# Tuning a nanobody against a chorismate mutase

The target is chorismate mutase from Sandaracinus amylolyticus, possibly a single domain of the protein.

Target sequence: MSTDSLAELRRRIDEADLALLEALAARRRAVLAIADVKRRHGIAVIQPDRFLALVNDRIATGLSLGLSPAFVQTLFERIHEQAIADQLGVVCSEERASK

Starting nanobody: QVQLVESGGGLVQTGGSLRLSCAASGRTFSLKVMGWFRQAPGKEREFVSSIRLSDGRTFYANSVKGRFTISRDNAKNTVYLQMNSLKAEDTAVYYCAASILRFAIGGRSELYYYWGQGTQVTVSS

Predicted structure:
Amino acid sequence: MSTDSLAELRRRIDEADLALLEALAARRRAVLAIADVKRRHGIAVIQPDRFLALVNDRIATGLSLGLSPAFVQTLFERIHEQAIADQLGVVCSEERASK
Amino acid sequence: QVQLVESGGGLVQTGGSLRLSCAASGRTFSLKVMGWFRQAPGKEREFVSSIRLSDGRTFYANSVKGRFTISRDNAKNTVYLQMNSLKAEDTAVYYCAASILRFAIGGRSELYYYWGQGTQVTVSS
Repeated sequence: MSTDSLAELRRRIDEADLALLEALAARRRAVLAIADVKRRHGIAVIQPDRFLALVNDRIATGLSLGLSPAFVQTLFERIHEQAIADQLGVVCSEERASK
Repeated sequence: QVQLVESGGGLVQTGGSLRLSCAASGRTFSLKVMGWFRQAPGKEREFVSSIRLSDGRTFYANSVKGRFTISRDNAKNTVYLQMNSLKAEDTAVYYCAASILRFAIGGRSELYYYWGQGTQVTVSS
């Protein structure tokens, strides 16, 4: 009956992308607030076991939403890398972070 | 989800050479950097060398530059440390380590997610 135009489908993609960017921005604000709490309490920025558990949970959630496990894993690994870089004040590239 | 197994340690005379290997298994496609750390008795663990798996870029601690060479074989999920001109101060347990973070190439140990059990290298005169 109704046939969605290419333009209408593109608007749906644009809306989803904006929602994604807004969620990533909100996530970044939470990451920075968590970093402040970690600093005050002497908690390490990197907690490998917690990260691995989080990724496995997101893979399971993504699967229930029709997203491939490999895609979700790659996505959250990149998000995690950016979040660690933000907390440490480093550029997310191959530059040396240690002193 | 990733296991690292070192091999190639042993006893060698000052001035000699030794090659360490580290084989990774499990979910290795997530790894971005692999490297070597070492710990001598009574000392803190120190960075030795690292390699970025995507393009082979390397980094070395100053104490080993020109003597040690890190390399990789991505098909085998293995990295190597060629150690030449060995000195008594190179005596240590050598640990393979791996990270999902590209910026771990700089050698901060807290950025490494996976660690091997270590292999002993002993340099005698």

Residues are numbered sequentially along each chain, not by an antibody scheme. All structures and binding changes here are computed, and none is measured in the lab.

The starting design sits against a largely helical surface, mainly through CDR3. Its Tyr113 lies against the target's Ile46, Pro48, Phe51 and His80, while binder residues 101 to 103 gather around target Glu81. From CDR1, Arg27 and Ser30 hydrogen-bond to target Gln73, and CDR2's Arg52 pairs with target Glu94. Each step mutates the template, the best design so far.

## Step 1: Y114F

Y114F, in CDR3, is computed to be favorable. The tyrosine only grazes target Leu52, whereas phenylalanine packs against it. Losing the hydroxyl probably suits this nonpolar neighbor. The variant becomes the template.

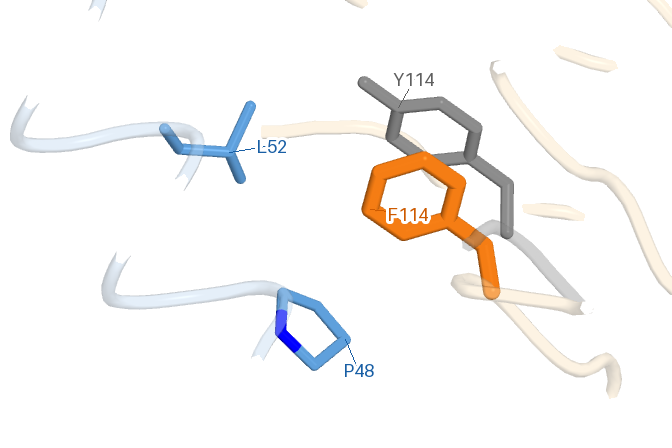
Y114F beside target Pro48 and Leu52, with the old side chain gray, the new one orange and target residues blue. Only one of the repeated predictions is pictured each time, with dashes for its possible hydrogen bonds; the description keeps to bonds found in a majority of the models.

## Step 2: S30I

With S30I in CDR1, predicted affinity is lower. Ser30 only brushes target Gln73 and Glu77 in this template, and isoleucine makes similarly faint contact with them and with Leu52. The binder's Tyr113 also loses its packing on target Phe51, which may account for the drop. Serine stays.

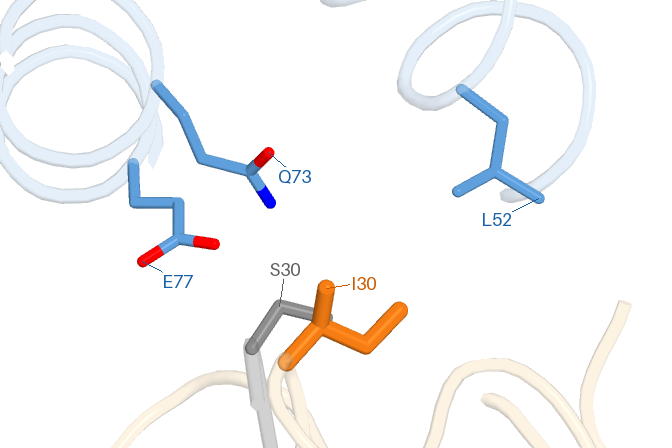
S30I with target Leu52, Gln73 and Glu77.

## Step 3: I100V

The CDR3 mutation I100V gives a better predicted binder. Isoleucine packs against target Phe51 and His80; valine, one carbon smaller, keeps only Phe51. The binder's Ser30 now also reaches Phe51, so the smaller residue may let the loops settle around that ring. Val100 is carried forward.

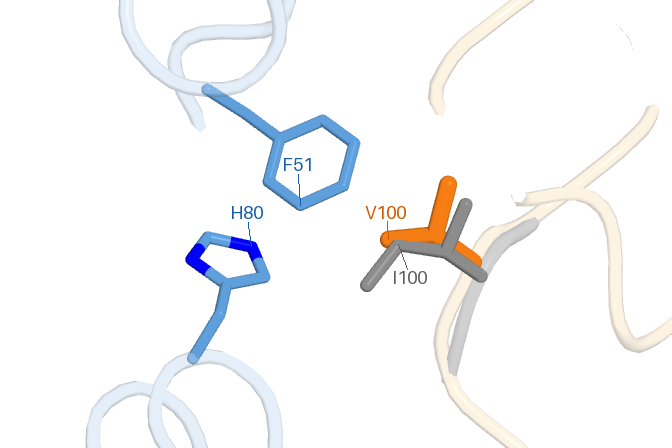
I100V with target Phe51 and His80.

## Step 4: Y113L

Y113L, in CDR3, is predicted to bind far more weakly. Tyrosine contacts target Ile46, Pro48, Phe51 and His80 and hydrogen-bonds to the histidine. The leucine variant has no reliable pose, so its contacts cannot be read, but leucine lacks both the broad ring and the hydroxyl. The template is unchanged.

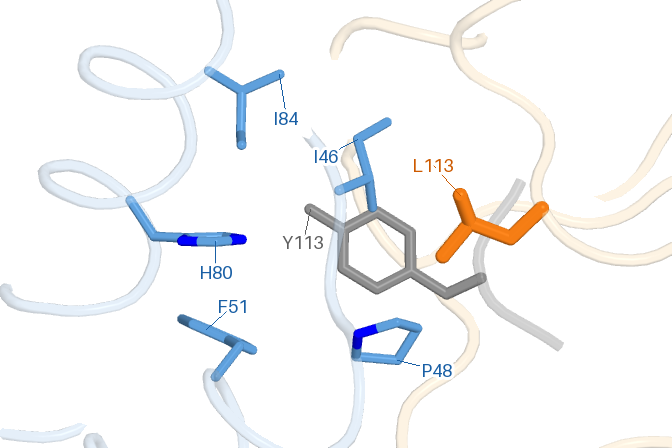
Y113L with target Ile46, Pro48, Phe51, His80 and Ile84.

## Step 5: F29T

Predicted affinity is higher with F29T in CDR1. Phenylalanine rests against target Gln73, while threonine forms a hydrogen bond with it. A small polar side chain seems the better partner for glutamine's amide. Thr29 joins the template.

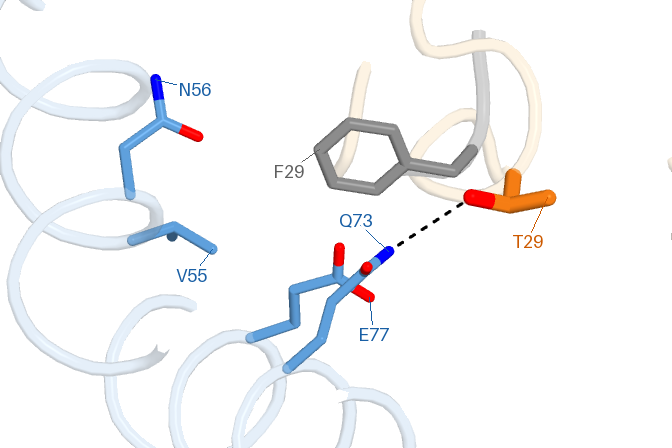
F29T with target Val55, Asn56, Gln73 and Glu77.

## Step 6: V100T

V100T, in CDR3, is computed to be strongly unfavorable. Both residues pack against target Phe51, so the contacts alone do not explain the loss. Threonine has nearly valine's shape but swaps a methyl for a hydroxyl, which may be costly to bury beside an aromatic ring. Valine is retained.

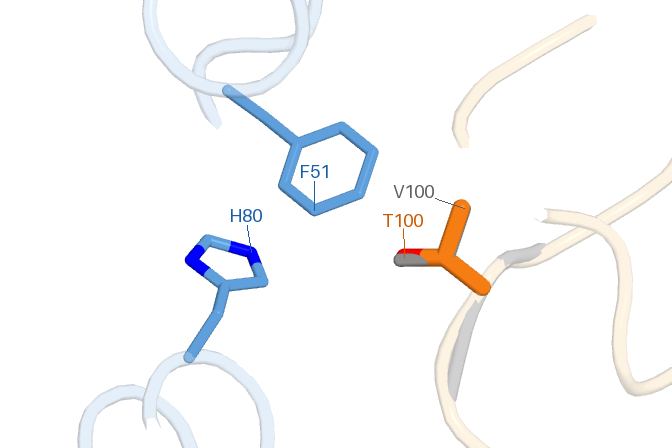
V100T with target Phe51 and His80.

## Step 7: R57K

R57K, in CDR2, leaves predicted affinity about the same. Arginine hardly reaches target Glu95, whereas lysine forms a salt bridge with it. An ion pair with a loop residue may gain little if water competes for both charges. The template keeps Arg57.

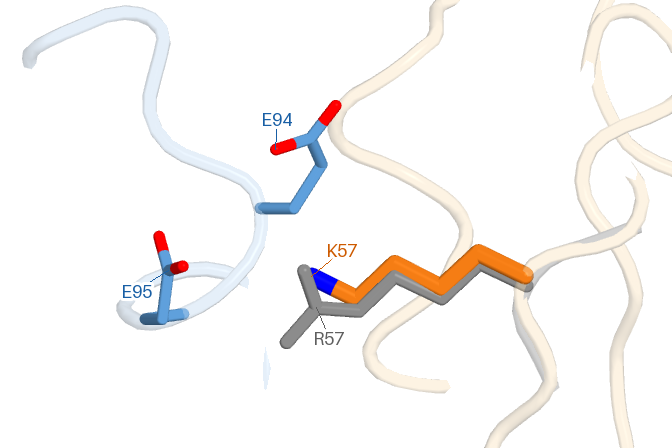
R57K with target Glu94 and Glu95.

## Step 8: L101P

L101P, in CDR3, makes a poorer predicted binder. Leucine lies against target Glu81 and Ile84, but proline only skims Glu81. The binder's Phe114 gains contact with target Pro48, apparently too little to compensate. Proline also restricts the backbone, which could add to the cost. Leucine stays.

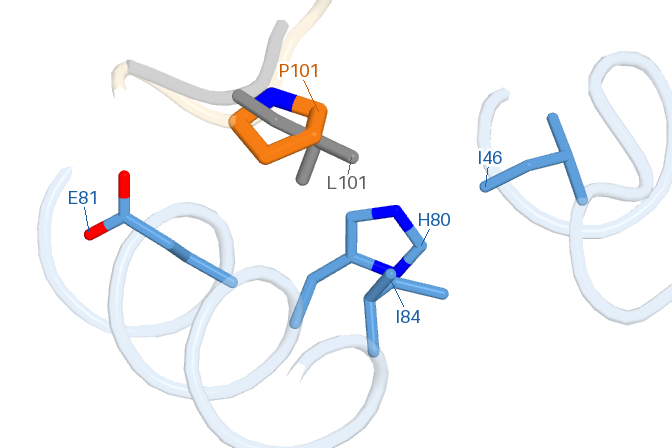
L101P with target Ile46, His80, Glu81 and Ile84.

## Step 9: F114W

F114W, in CDR3, is predicted to bind more tightly. Phenylalanine packs only on target Leu52, while tryptophan spans Pro48, Phe51 and Leu52. Elsewhere, binder Arg27 gains packing on target Leu52, and binder Phe103 on target Val90. The larger ring system probably helps by covering more of the hydrophobic patch. This variant is the new template.

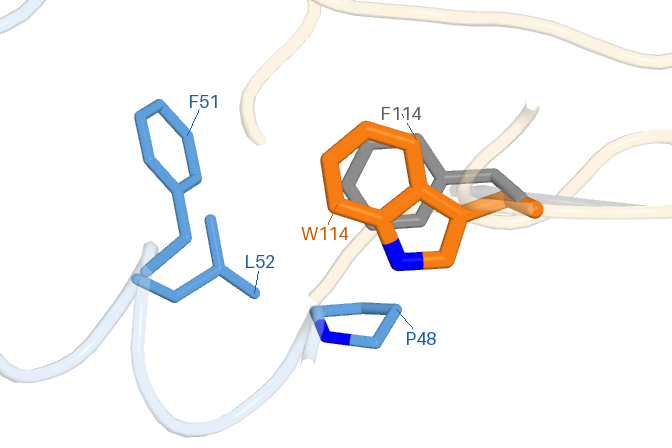
F114W with target Pro48, Phe51 and Leu52.

## Step 10: Y113L

Y113L, tried on the current template, again gives far lower predicted affinity. Tyrosine still holds target Ile46, Pro48, Phe51 and His80, and the leucine variant again cannot be placed with confidence. The neighboring Trp114 does not appear to stand in for the tyrosine, which is kept.

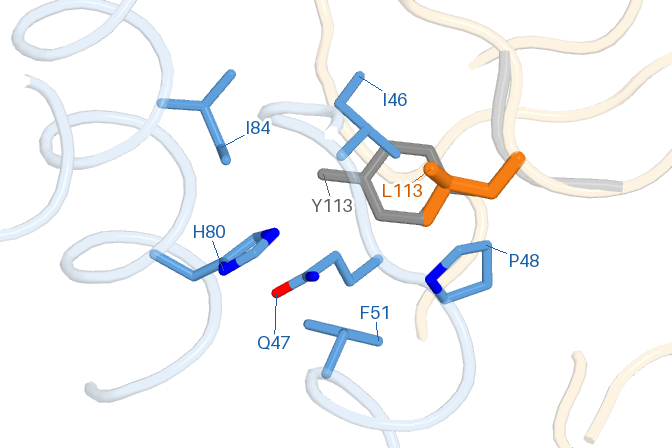
Y113L, laid onto the template's pose, with target Ile46, Pro48, Phe51, His80 and Ile84.

## Step 11: R27Y

The CDR1 mutation R27Y is computed to be roughly neutral. Arginine packs against target Leu52 and hydrogen-bonds to Asn56; tyrosine keeps just the packing. That hydrogen bond may be worth little, or the ring may offset its loss. Arg27 remains.

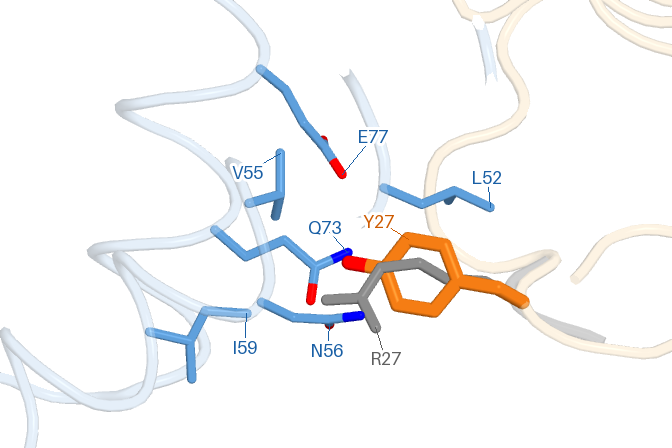
R27Y with target Leu52, Val55, Asn56 and Ile59.

## Step 12: G107W

G107W, in CDR3, is predicted to bind more weakly. Glycine has no consistent target contact, and tryptophan merely grazes target Ser98. Meanwhile, binder Arg102 loses its packing on target Glu81. The bulky replacement may disturb a loop shape that glycine permits, so the template keeps Gly107.

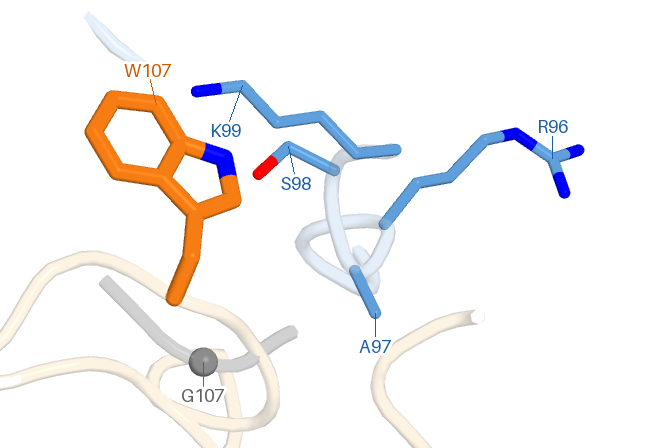
G107W with target Arg96, Ala97, Ser98 and Lys99.

## Step 13: S30I

On this template, S30I in CDR1 makes little difference to predicted affinity. Serine now touches target Phe51 and hydrogen-bonds to Glu77. Isoleucine gives up that bond but packs against Phe51, Gln73 and Glu77, while binder Arg27 loses Leu52 and Trp114 loses Phe51. Gains and losses seem to cancel. As in step 2, isoleucine costs a binder aromatic its contact with Phe51, but the net effect depends on the template. Serine stays.

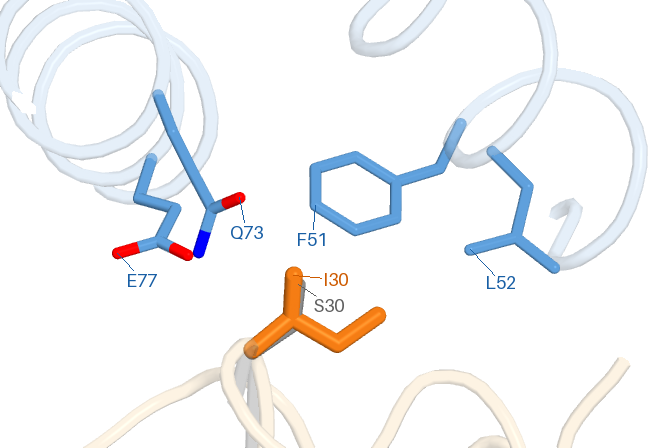
S30I with target Phe51, Leu52, Gln73 and Glu77.

## Step 14: Y113T

Y113T, in CDR3, is a much poorer predicted binder. Threonine only brushes target Ile46 and Pro48, abandoning tyrosine's contacts with Phe51 and His80, and the pose shifts. Binder Val100, Ile105 and Gly106 find new contacts with target Pro48, Glu94 and Ala97, respectively, but Arg27 loses Leu52 and Asn56, and Thr29 loses its bond to Gln73. A hydroxyl on a short side chain seems no substitute for tyrosine's reach. The template stands.

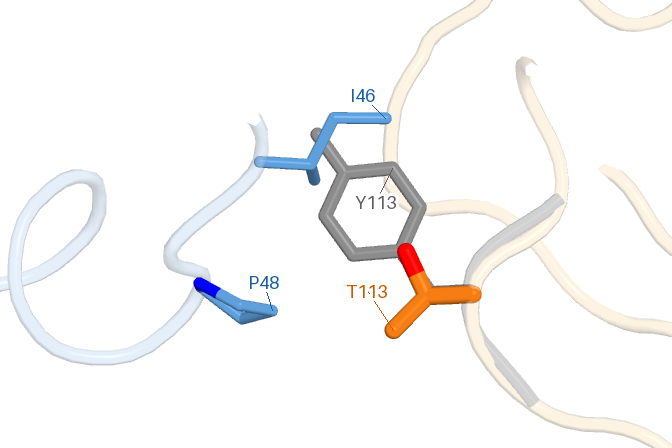
Y113T with target Ile46 and Pro48, the old binder laid onto the new pose.

## Step 15: L101Y

Predicted affinity is far lower with L101Y in CDR3. Leucine fits against target Glu81 and Ile84, whereas the tyrosine variant yields no trustworthy pose. Together with the proline result, this suggests a space suited to leucine's size and shape. Leu101 is kept.

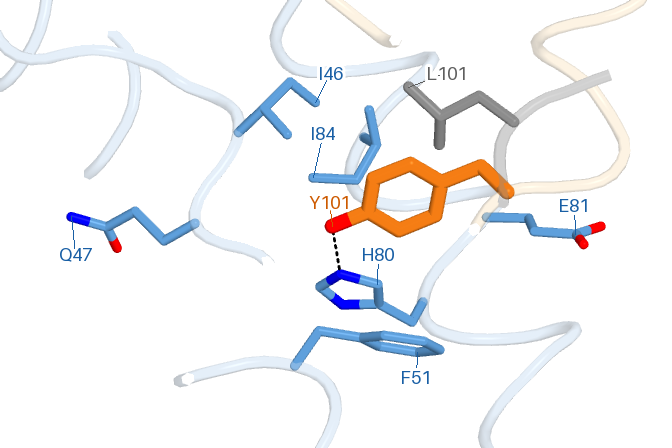
L101Y with target Ile46, Phe51, His80, Glu81 and Ile84.

## Step 16: E110Y

E110Y, in CDR3, is computed to be highly unfavorable. Glutamate makes only slight contact with target Ile46, and the variant has no dependable pose. So faint a contact does not explain the loss; the glutamate might instead support the loop's shape. It remains in the template.

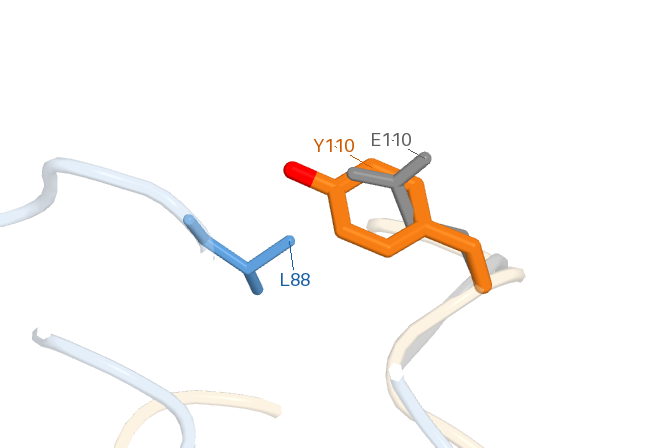
E110Y, laid onto the template's pose, with target Leu88.

## The resulting design

The best design comes from step 9 and carries F29T+I100V+Y114W. It is predicted to bind far more tightly than the starting nanobody, although its modelled interface is only moderately certain.

Final sequence: QVQLVESGGGLVQTGGSLRLSCAASGRTTSLKVMGWFRQAPGKEREFVSSIRLSDGRTFYANSVKGRFTISRDNAKNTVYLQMNSLKAEDTAVYYCAASVLRFAIGGRSELYYWWGQGTQVTVSS

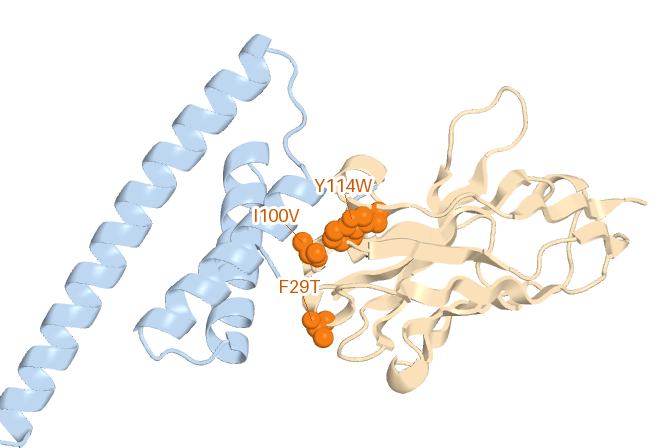
The whole final complex, with the target pale blue, the binder pale orange and the side chains that differ from the start as orange spheres.

## What this target wants

The predictions favor aromatic and hydrophobic coverage of the target patch formed by Ile46, Pro48, Phe51, Leu52 and His80. In the binder, that means tyrosine at 113 to pack and hydrogen-bond with His80, tryptophan at 114, and a small nonpolar valine at 100. Leucine at 101 extends the packing to target Glu81 and Ile84.

Polar target residues suit polar partners: binder Thr29 bonds to Gln73, while Ser30 and Lys32 engage Glu77. Binder Arg102 pairs with Glu81 and Glu94 despite lying near the like-charged Arg78, and Phe103 rests on Glu81, Ala85, Val90 and Cys92. Positions 32, 102 and 103 are never varied, so their importance is inferred from contacts alone.

The predictions disfavor smaller residues at 113, a polar one at 100, proline or tyrosine at 101, and bulky aromatics at 107 or 110. Tyrosine at 27, isoleucine at 30 and lysine at 57 bring no predicted gain.